Interviewer: The target is a bacterial glycosyl-hydrolase 97 C-terminal oligomerisation domain-containing protein, possibly just one domain of it: MHFAERRGDTTWAHQIASFAIFDSPLLTMAAHPQAVLDNPAADVIKSIPAVWDETIVLPVSGIGELAIFARRTGEVWFLAAMCGPRARTIQVPLSFLGNAQYKASLVRDDKQKADAVVLENKTVQRSDSLTIEMTDGGGFVGRFVAWASRP

The starting minibinder has 66 residues: GKTVTITKYFENDDVAWYVIRVTDDDDDDDDEYYLAMVKNPKAVSLVVVVDDDDGDDDVVIVAKKV

This is the structural model for those sequences.
């Protein structure tokens, strides 16, 4: 499945999402590490595991146009999306989540800078849907950690 | 020529993250940086190759079985 001709034709969010979608033993991106690893998105990026306990390819996926994977490691879920050369906005049901409240850390495209990301934090549950806006050659990563509701 | 510095930024049992800094010795302008994730680092290692034969230096980052 090919979503972009070259990695330089994709956003940082797309390349980060590829780390959660592709099973290659080596994945790379051209980026100043301080802009990626030292910002709030770094925790999401560094937490991407090599091996997944569960993978769900979401039905809205289309060959060559859109990849959307929900993947679980332990009790943590990741939602990773990559679009092709044309921008996409999609609605993704969070029904893959367990029956709990989750803290979501969302790494989104920056509409003004392909070599930047926007981090959004919010609380979600399985009955919610998430709007994912991806620019040309864009992507998305969400990390969902069960929220302890106890004070 | 070019100088390549490889720094291990983070590692656990599953993955290793590296920062690859490429400095052009003839140019004191911006360095080039790559971020690399190697899965299963006890079985796979990172190799960086610089090809400067044609005056347009290329950096190639590849995985090699250990």
């Amino acid at each position: 499945m090919h979503f972009a001709e070259r990695r330089g034709d994709t956003t940082w969010a797309h390349q980060i999402a590829s780390f959660a979608i592709f099973d290659s033993p080596l994945l790379t991106m051209a980026a100043h590490p301080q802009a990626v690893l030292d910002n709030p998105a770094a925790d999401v990026i560094k937490s991407i595991p090599a091996v997944w306990d569960e993978t769900i390819v979401l039905p809205v996926s289309g060959i060559g146009e859109l990849a959307i994977f929900a993947r679980r490691t332990g009790e943590v879920w990741f939602l990773a999306a990559m679009c092709g050369p044309r921008a996409r906005t999609i609605q993704v049901p969070l029904s893959f989540l367990g029956n709990a409240q989750y803290k979501a850390s969302l790494v989104r495209d920056d509409k003004q800078k392909a070599d930047a990301v926007v981090l959004e934090n919010k609380t979600v549950q399985r009955s919610d849907s998430l709007t994912i806006e991806m620019t040309d050659g864009g992507g998305f990563v969400g990390r969902f950690v069960a929220w302890a509701s106890r004070p | 020529g070019k100088t390549v510095t490889i720094t291990k930024y983070f590692e656990n049992d599953d993955v290793a993250w590296y920062v690859i800094r490429v400095t052009d010795d003839d140019d004191d302008d911006d360095d080039e940086y790559y971020l690399a994730m190697v899965k299963n680092p006890k079985a796979v290692s990172l190799v960086v190759v610089v090809d400067d034969d044609d005056g347009d230096d290329d950096v190639v980052i590849v995985a090699k079985k250990v």

Where do they meet?

Designer: The binder's third strand pairs with the target's strand around Leu27 and Met29. Nearby binder side chains reach helical target residues, including Phe19, Pro33, Leu37 and Ile45. All structures and outcomes here are computed, not measured.

Interviewer: What does Val19→Phe do to the binder?

Designer: The valine touches only target Pro33. Predicted affinity rises sharply, and this becomes the working design. The ring also reaches target Val36 and Leu37, probably filling hydrophobic space that valine leaves open.

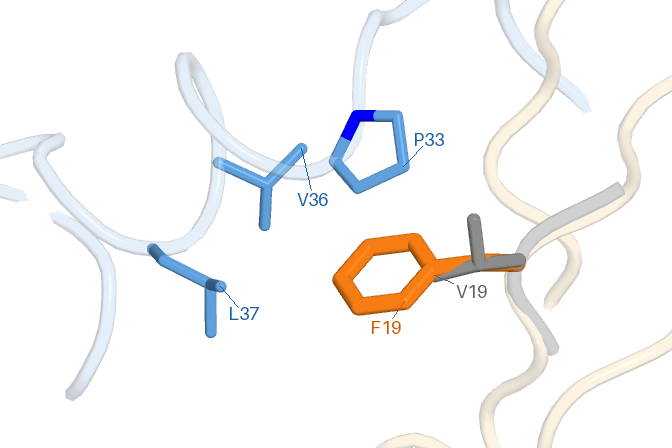
Val19→Phe beside target Pro33, Val36 and Leu37, with the old side chain gray, the new one orange and target residues blue. Here and below, any dashes link polar atoms that lie close in one sampled model; a bond that most other predictions lack is treated as absent in the text.

Interviewer: And Phe19→Trp, replacing that ring against target Pro33, Val36 and Leu37?

Designer: The calculation strongly disfavors it, so phenylalanine stays. Tryptophan meets target His32 and Pro33 but loses Val36 and Leu37, suggesting it is too bulky to sit the same way.

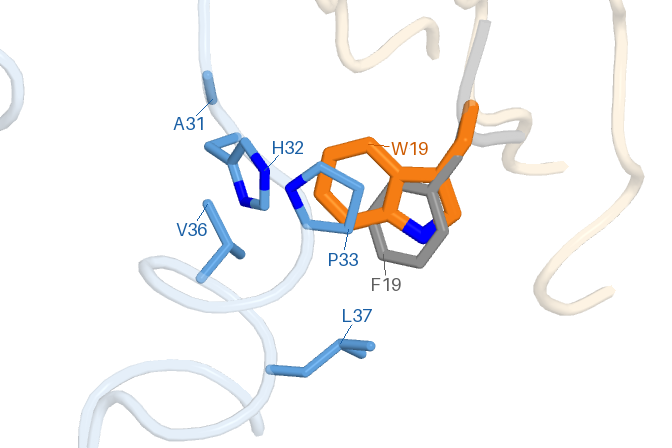
Phe19→Trp with target His32, Pro33, Val36 and Leu37.

Interviewer: How about Met37→Arg/Ala63→Leu?

Designer: The methionine rests against target Phe19 and Ile48, the alanine against target Leu26. Predicted affinity is about level, and neither swap is kept. Arginine hydrogen-bonds to the target backbone at Phe19, Ile48 and Pro49, and leucine adds target Pro25. Binder Lys39 loses its bond to target Phe22, so gains and losses may cancel.

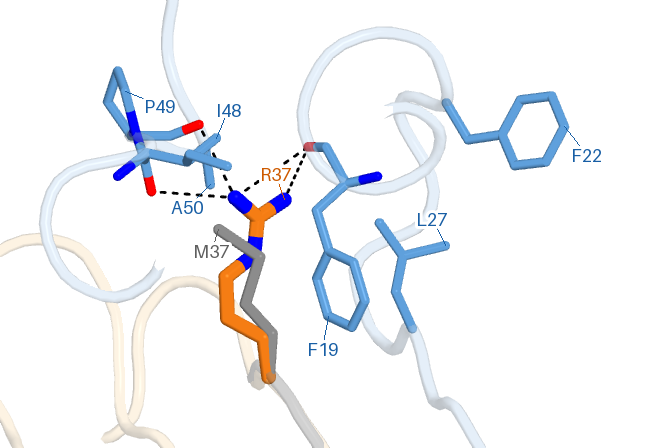
Met37→Arg with target Phe19, Ile48, Pro49 and Ala50.

Interviewer: What about Tyr33→Asp/Leu46→Arg?

Designer: The tyrosine lies on target His32 and Pro33, and the leucine on target Leu26. The pair is predicted to be harmful and is dropped. Aspartate gains a hydrogen bond to His32, while arginine makes no lasting contact. Lost hydrophobic cover could be responsible, at either position.

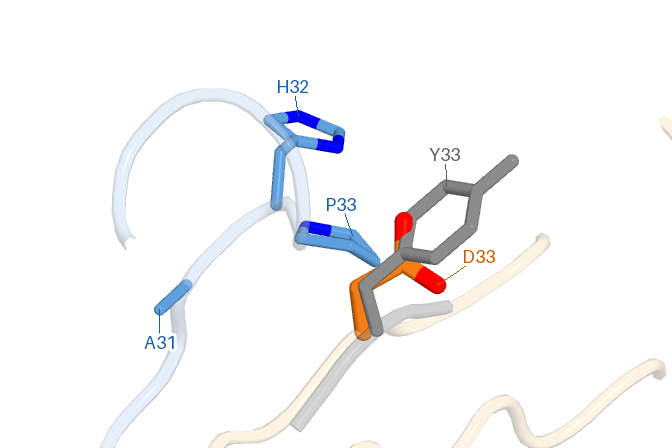
Tyr33→Asp with target Ala31, His32 and Pro33.

Interviewer: And Tyr9→Trp/Trp17→Leu?

Designer: Binder Tyr9 touches target Val36, Leu37 and Lys46, while Trp17 touches target Phe19 and Ile45. This is predicted to be harmless, with no gain, so the working design stands. The new tryptophan adds target Ala42, and leucine trades target Phe19 for Lys46. One swap may offset the other.

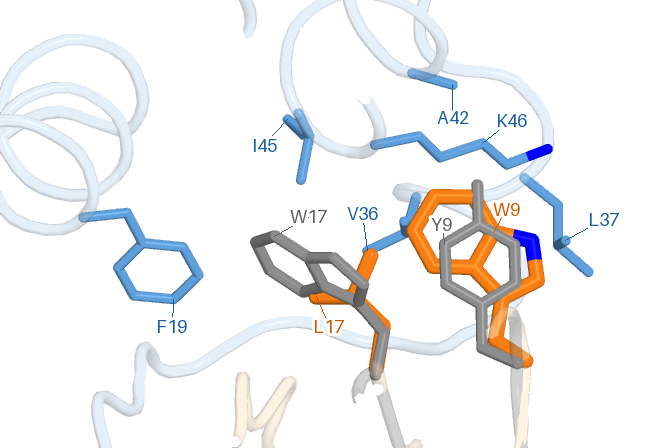
Tyr9→Trp/Trp17→Leu with target Phe19, Ala42, Ile45 and Lys46.

Interviewer: Suppose that same tyrosine changes alone, as Tyr9→Leu?

Designer: Predicted affinity falls steeply, and the swap is discarded. Leucine holds none of the tyrosine's contacts with target Val36, Leu37 and Lys46. Spanning that patch seems to take a long aromatic side chain.

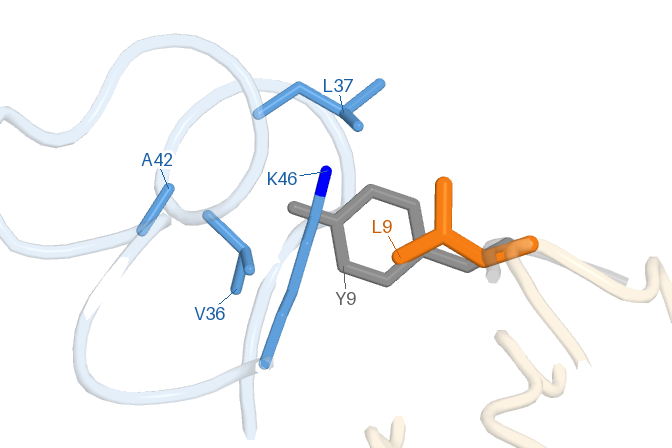
Tyr9→Leu with target Val36, Leu37 and Lys46.

Interviewer: What happens with Phe19→Val/Arg21→Ser?

Designer: The phenylalanine covers target Pro33, Val36 and Leu37, whereas the arginine has no stable target contact. The pair is strongly disfavored by the calculation and set aside. Valine keeps only Pro33, and serine finds no partner. Undoing the earlier ring's gain is the likely cause.

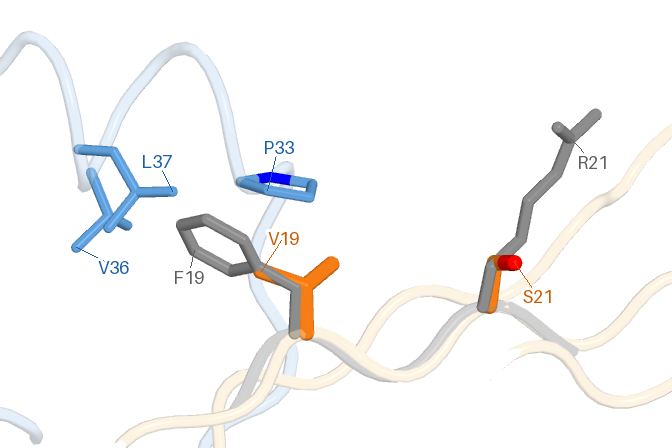
Phe19→Val/Arg21→Ser with target Pro33, Val36 and Leu37.

Interviewer: And Lys39→Asn/Leu46→Ile?

Designer: The lysine hydrogen-bonds to the target backbone at Phe22, Ser24 and Pro25, and the leucine contacts target Leu26. Predicted affinity falls a long way, so both original residues stay. Asparagine keeps only the main-chain bond to Pro25, and isoleucine just grazes Leu26. Either loss could matter.

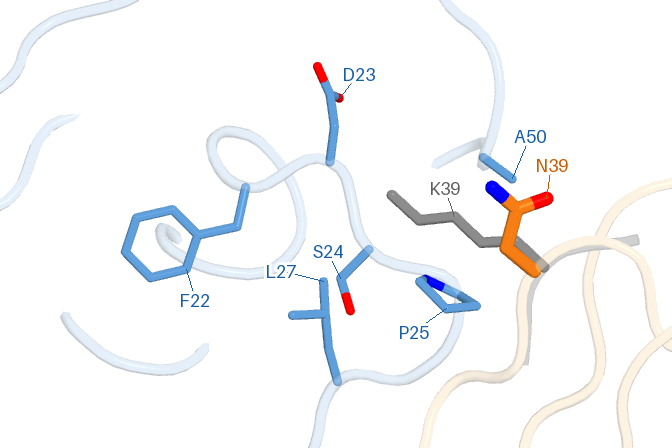
Lys39→Asn with target Phe22, Ser24, Pro25 and Ala50.

Interviewer: How does Phe19→Ile/Lys39→Met fare?

Designer: It replaces both the ring on target Pro33, Val36 and Leu37 and the lysine bonded to target Phe22 and Ser24. It is predicted to be very harmful and is not kept. The binder gets no reliable placement, so contacts cannot explain the result.

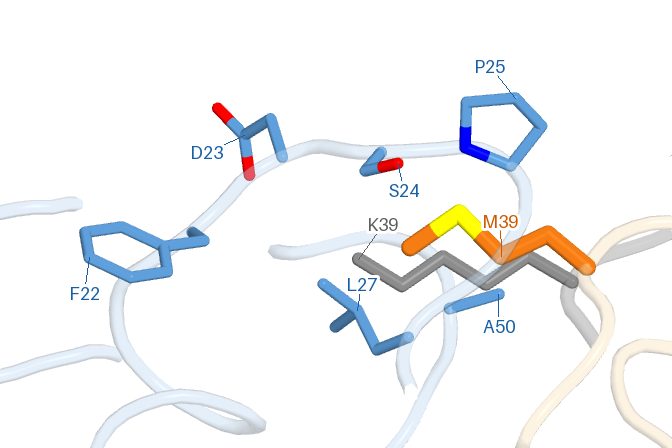
Lys39→Met with target Phe22, Ser24 and Pro25.

Interviewer: What about Leu35→Phe?

Designer: The leucine sits against target Met29 and Val36. Predicted affinity hardly moves, and leucine stays. The ring additionally reaches target Phe19 and Ile45, but binder Met37 loses its contact with that Phe19. The packing may simply be redistributed.

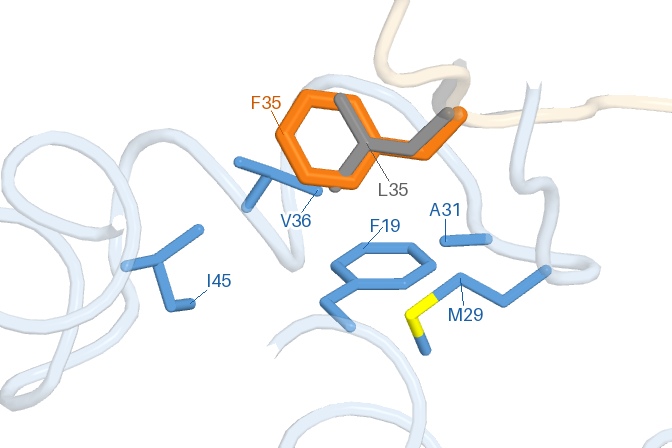
Leu35→Phe with target Phe19, Met29, Val36 and Ile45.

Interviewer: And Phe19→Val/Val38→Ala?

Designer: The ring contacts target Pro33, Val36 and Leu37, while binder Val38 only brushes target Pro25 and Leu26. The calculation disfavors this heavily, leaving the working design unchanged. Alanine's contacts are equally faint, and the new valine keeps only Pro33, which again points to the missing ring.

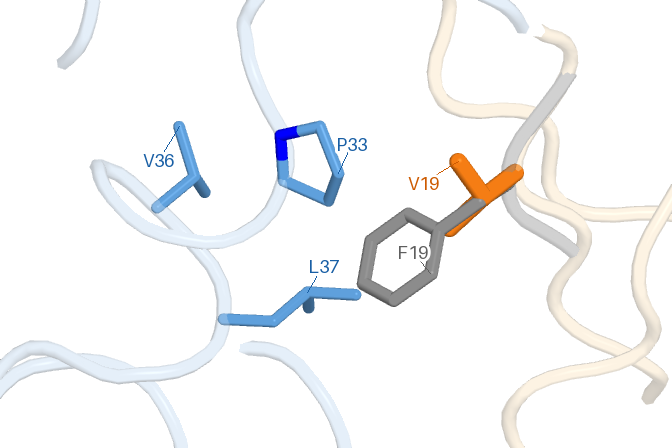
Phe19→Val with target Pro33, Val36 and Leu37.

Interviewer: What comes of Tyr34→Ile/Leu35→Ile?

Designer: The tyrosine skims target Met29, Ala30 and Ala31, and the leucine packs against target Met29 and Val36. There is a large fall in predicted affinity, so neither carries forward. Binder Ile34 touches target Thr28, which binder Ile61 loses. Binder Ile35 trades packing on Met29 for Ala31. Branching near the backbone may disturb the fit, though the swaps cannot be separated.

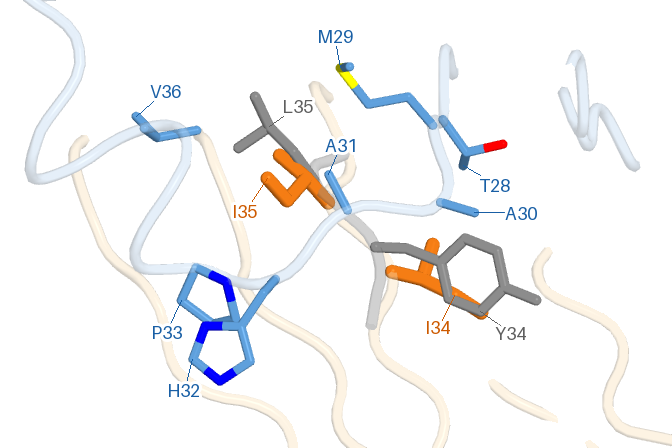
Tyr34→Ile/Leu35→Ile with target Thr28, Met29, Ala31 and Val36.

Interviewer: And Trp17→Tyr/Leu35→Ala?

Designer: Between them, the old residues cover target Phe19, Ile45, Met29 and Val36. This design is predicted to be severely harmful and is dropped. Its position on the target is uncertain, so lost hydrophobic bulk is only a guess at the reason.

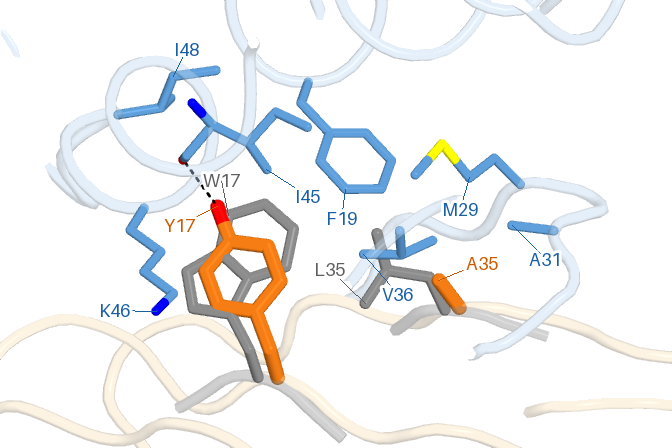
Trp17→Tyr/Leu35→Ala with target Phe19, Met29, Val36 and Ile45.

Interviewer: How about Trp17→Gln/Met37→Phe?

Designer: Both old residues touch target Phe19, with the tryptophan also on Ile45 and the methionine on Ile48. Predicted affinity falls, and the pair is left behind. Glutamine bonds to Ile45's backbone but loses the packing, while phenylalanine adds packing on target Leu27. One hydrogen bond may not replace a large ring, though either swap could be responsible.

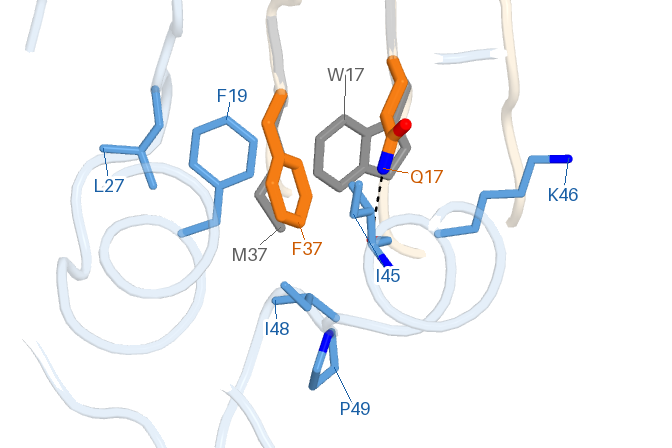
Trp17→Gln/Met37→Phe with target Phe19, Leu27, Ile45 and Ile48.

Interviewer: What does Tyr9→Trp/Phe10→Ser do?

Designer: The tyrosine touches target Val36, Leu37 and Lys46, and the phenylalanine only Lys46. The pair is predicted to be helpful, and both join the working design. Tryptophan extends to target Ala42 and Ile45, while serine still touches Lys46. The broader ring plausibly helps, but neither swap appears alone.

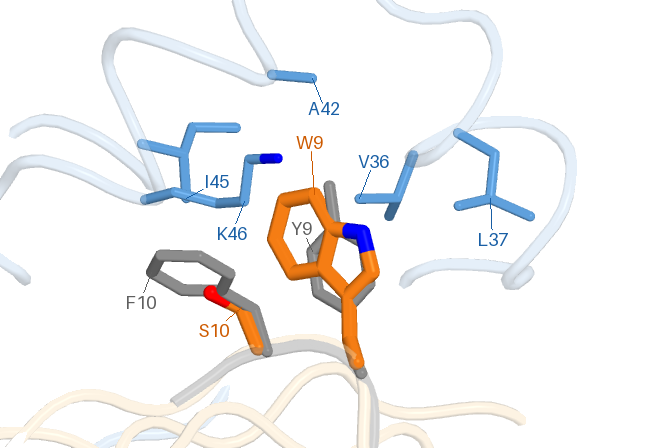
Tyr9→Trp/Phe10→Ser with target Val36, Leu37, Ala42, Ile45 and Lys46.

Interviewer: And Met37→Lys/Ala63→Leu?

Designer: The methionine now contacts target Phe19, Leu27 and Ile48, and the alanine target Leu26. The calculation favors this pair, so both are carried forward. Lysine hydrogen-bonds to the target backbone at Phe19 and Pro49, and leucine adds target Pro25, although binder Lys39 loses its bonds to target Phe22 and Ser24. Lysine may suit a spot that offers both nonpolar surface and backbone oxygens. The earlier arginine pairing gave no gain, but in a different background.

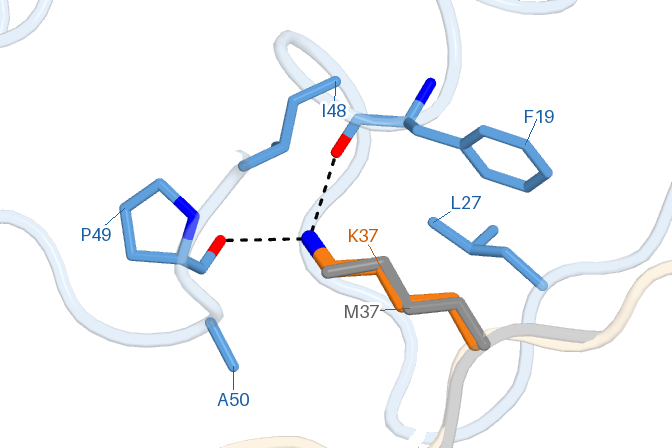
Met37→Lys with target Phe19, Leu27, Pro49 and Ala50.

Interviewer: What about Lys37→Trp, replacing the lysine bonded to target Phe19 and Pro49?

Designer: Predicted affinity falls, so lysine remains. Tryptophan packs against target Phe19, Pro25, Leu27 and Ala50 but loses both of those bonds. That suggests a polar tip is worth more here than added bulk.

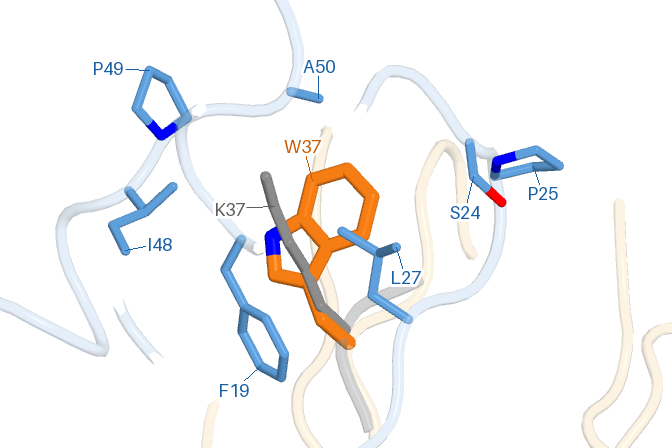
Lys37→Trp with target Phe19, Pro25, Leu27, Pro49 and Ala50.

Interviewer: Which design comes out best overall?

Designer: The one carrying Tyr9→Trp/Phe10→Ser/Val19→Phe/Met37→Lys/Ala63→Leu, with a confidently modelled interface and predicted affinity far above the start: GKTVTITKWSENDDVAWYFIRVTDDDDDDDDEYYLAKVKNPKAVSLVVVVDDDDGDDDVVIVLKKV

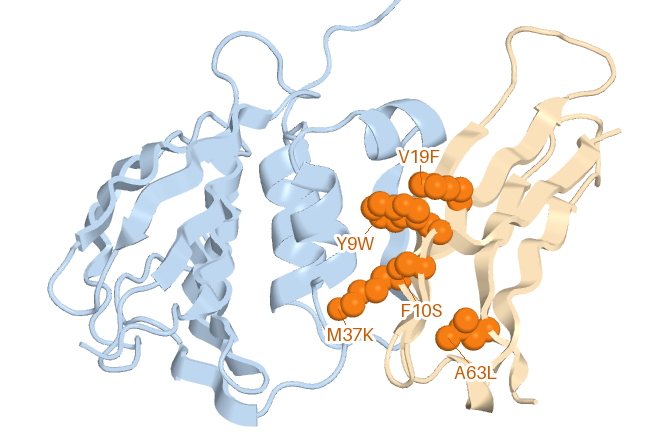
The final complex, with the target pale blue, the binder pale orange and side chains that differ from the start as orange spheres.

Interviewer: So what does this target want from a binder?

Designer: The predictions favor a strand paired with the target backbone at Pro25, Leu27, Met29 and Ala31, with hydrophobic cover alongside. The clearest preferences are phenylalanine at binder position 19, against target Pro33, Val36 and Leu37, and a large aromatic at binder position 9, reaching toward target Lys46.

Binder position 35 accepts leucine or phenylalanine, and position 37 does well with lysine bonding to the target backbone. With less certainty, since they change only in pairs, the predictions favor hydrophobic bulk at binder position 17 and leucines at 46 and 63, near target Leu26.

They disfavor valine or tryptophan at binder position 19, leucine at 9 and tryptophan at 37. Both designs that replace binder Lys39 also fare poorly, though each carries another swap.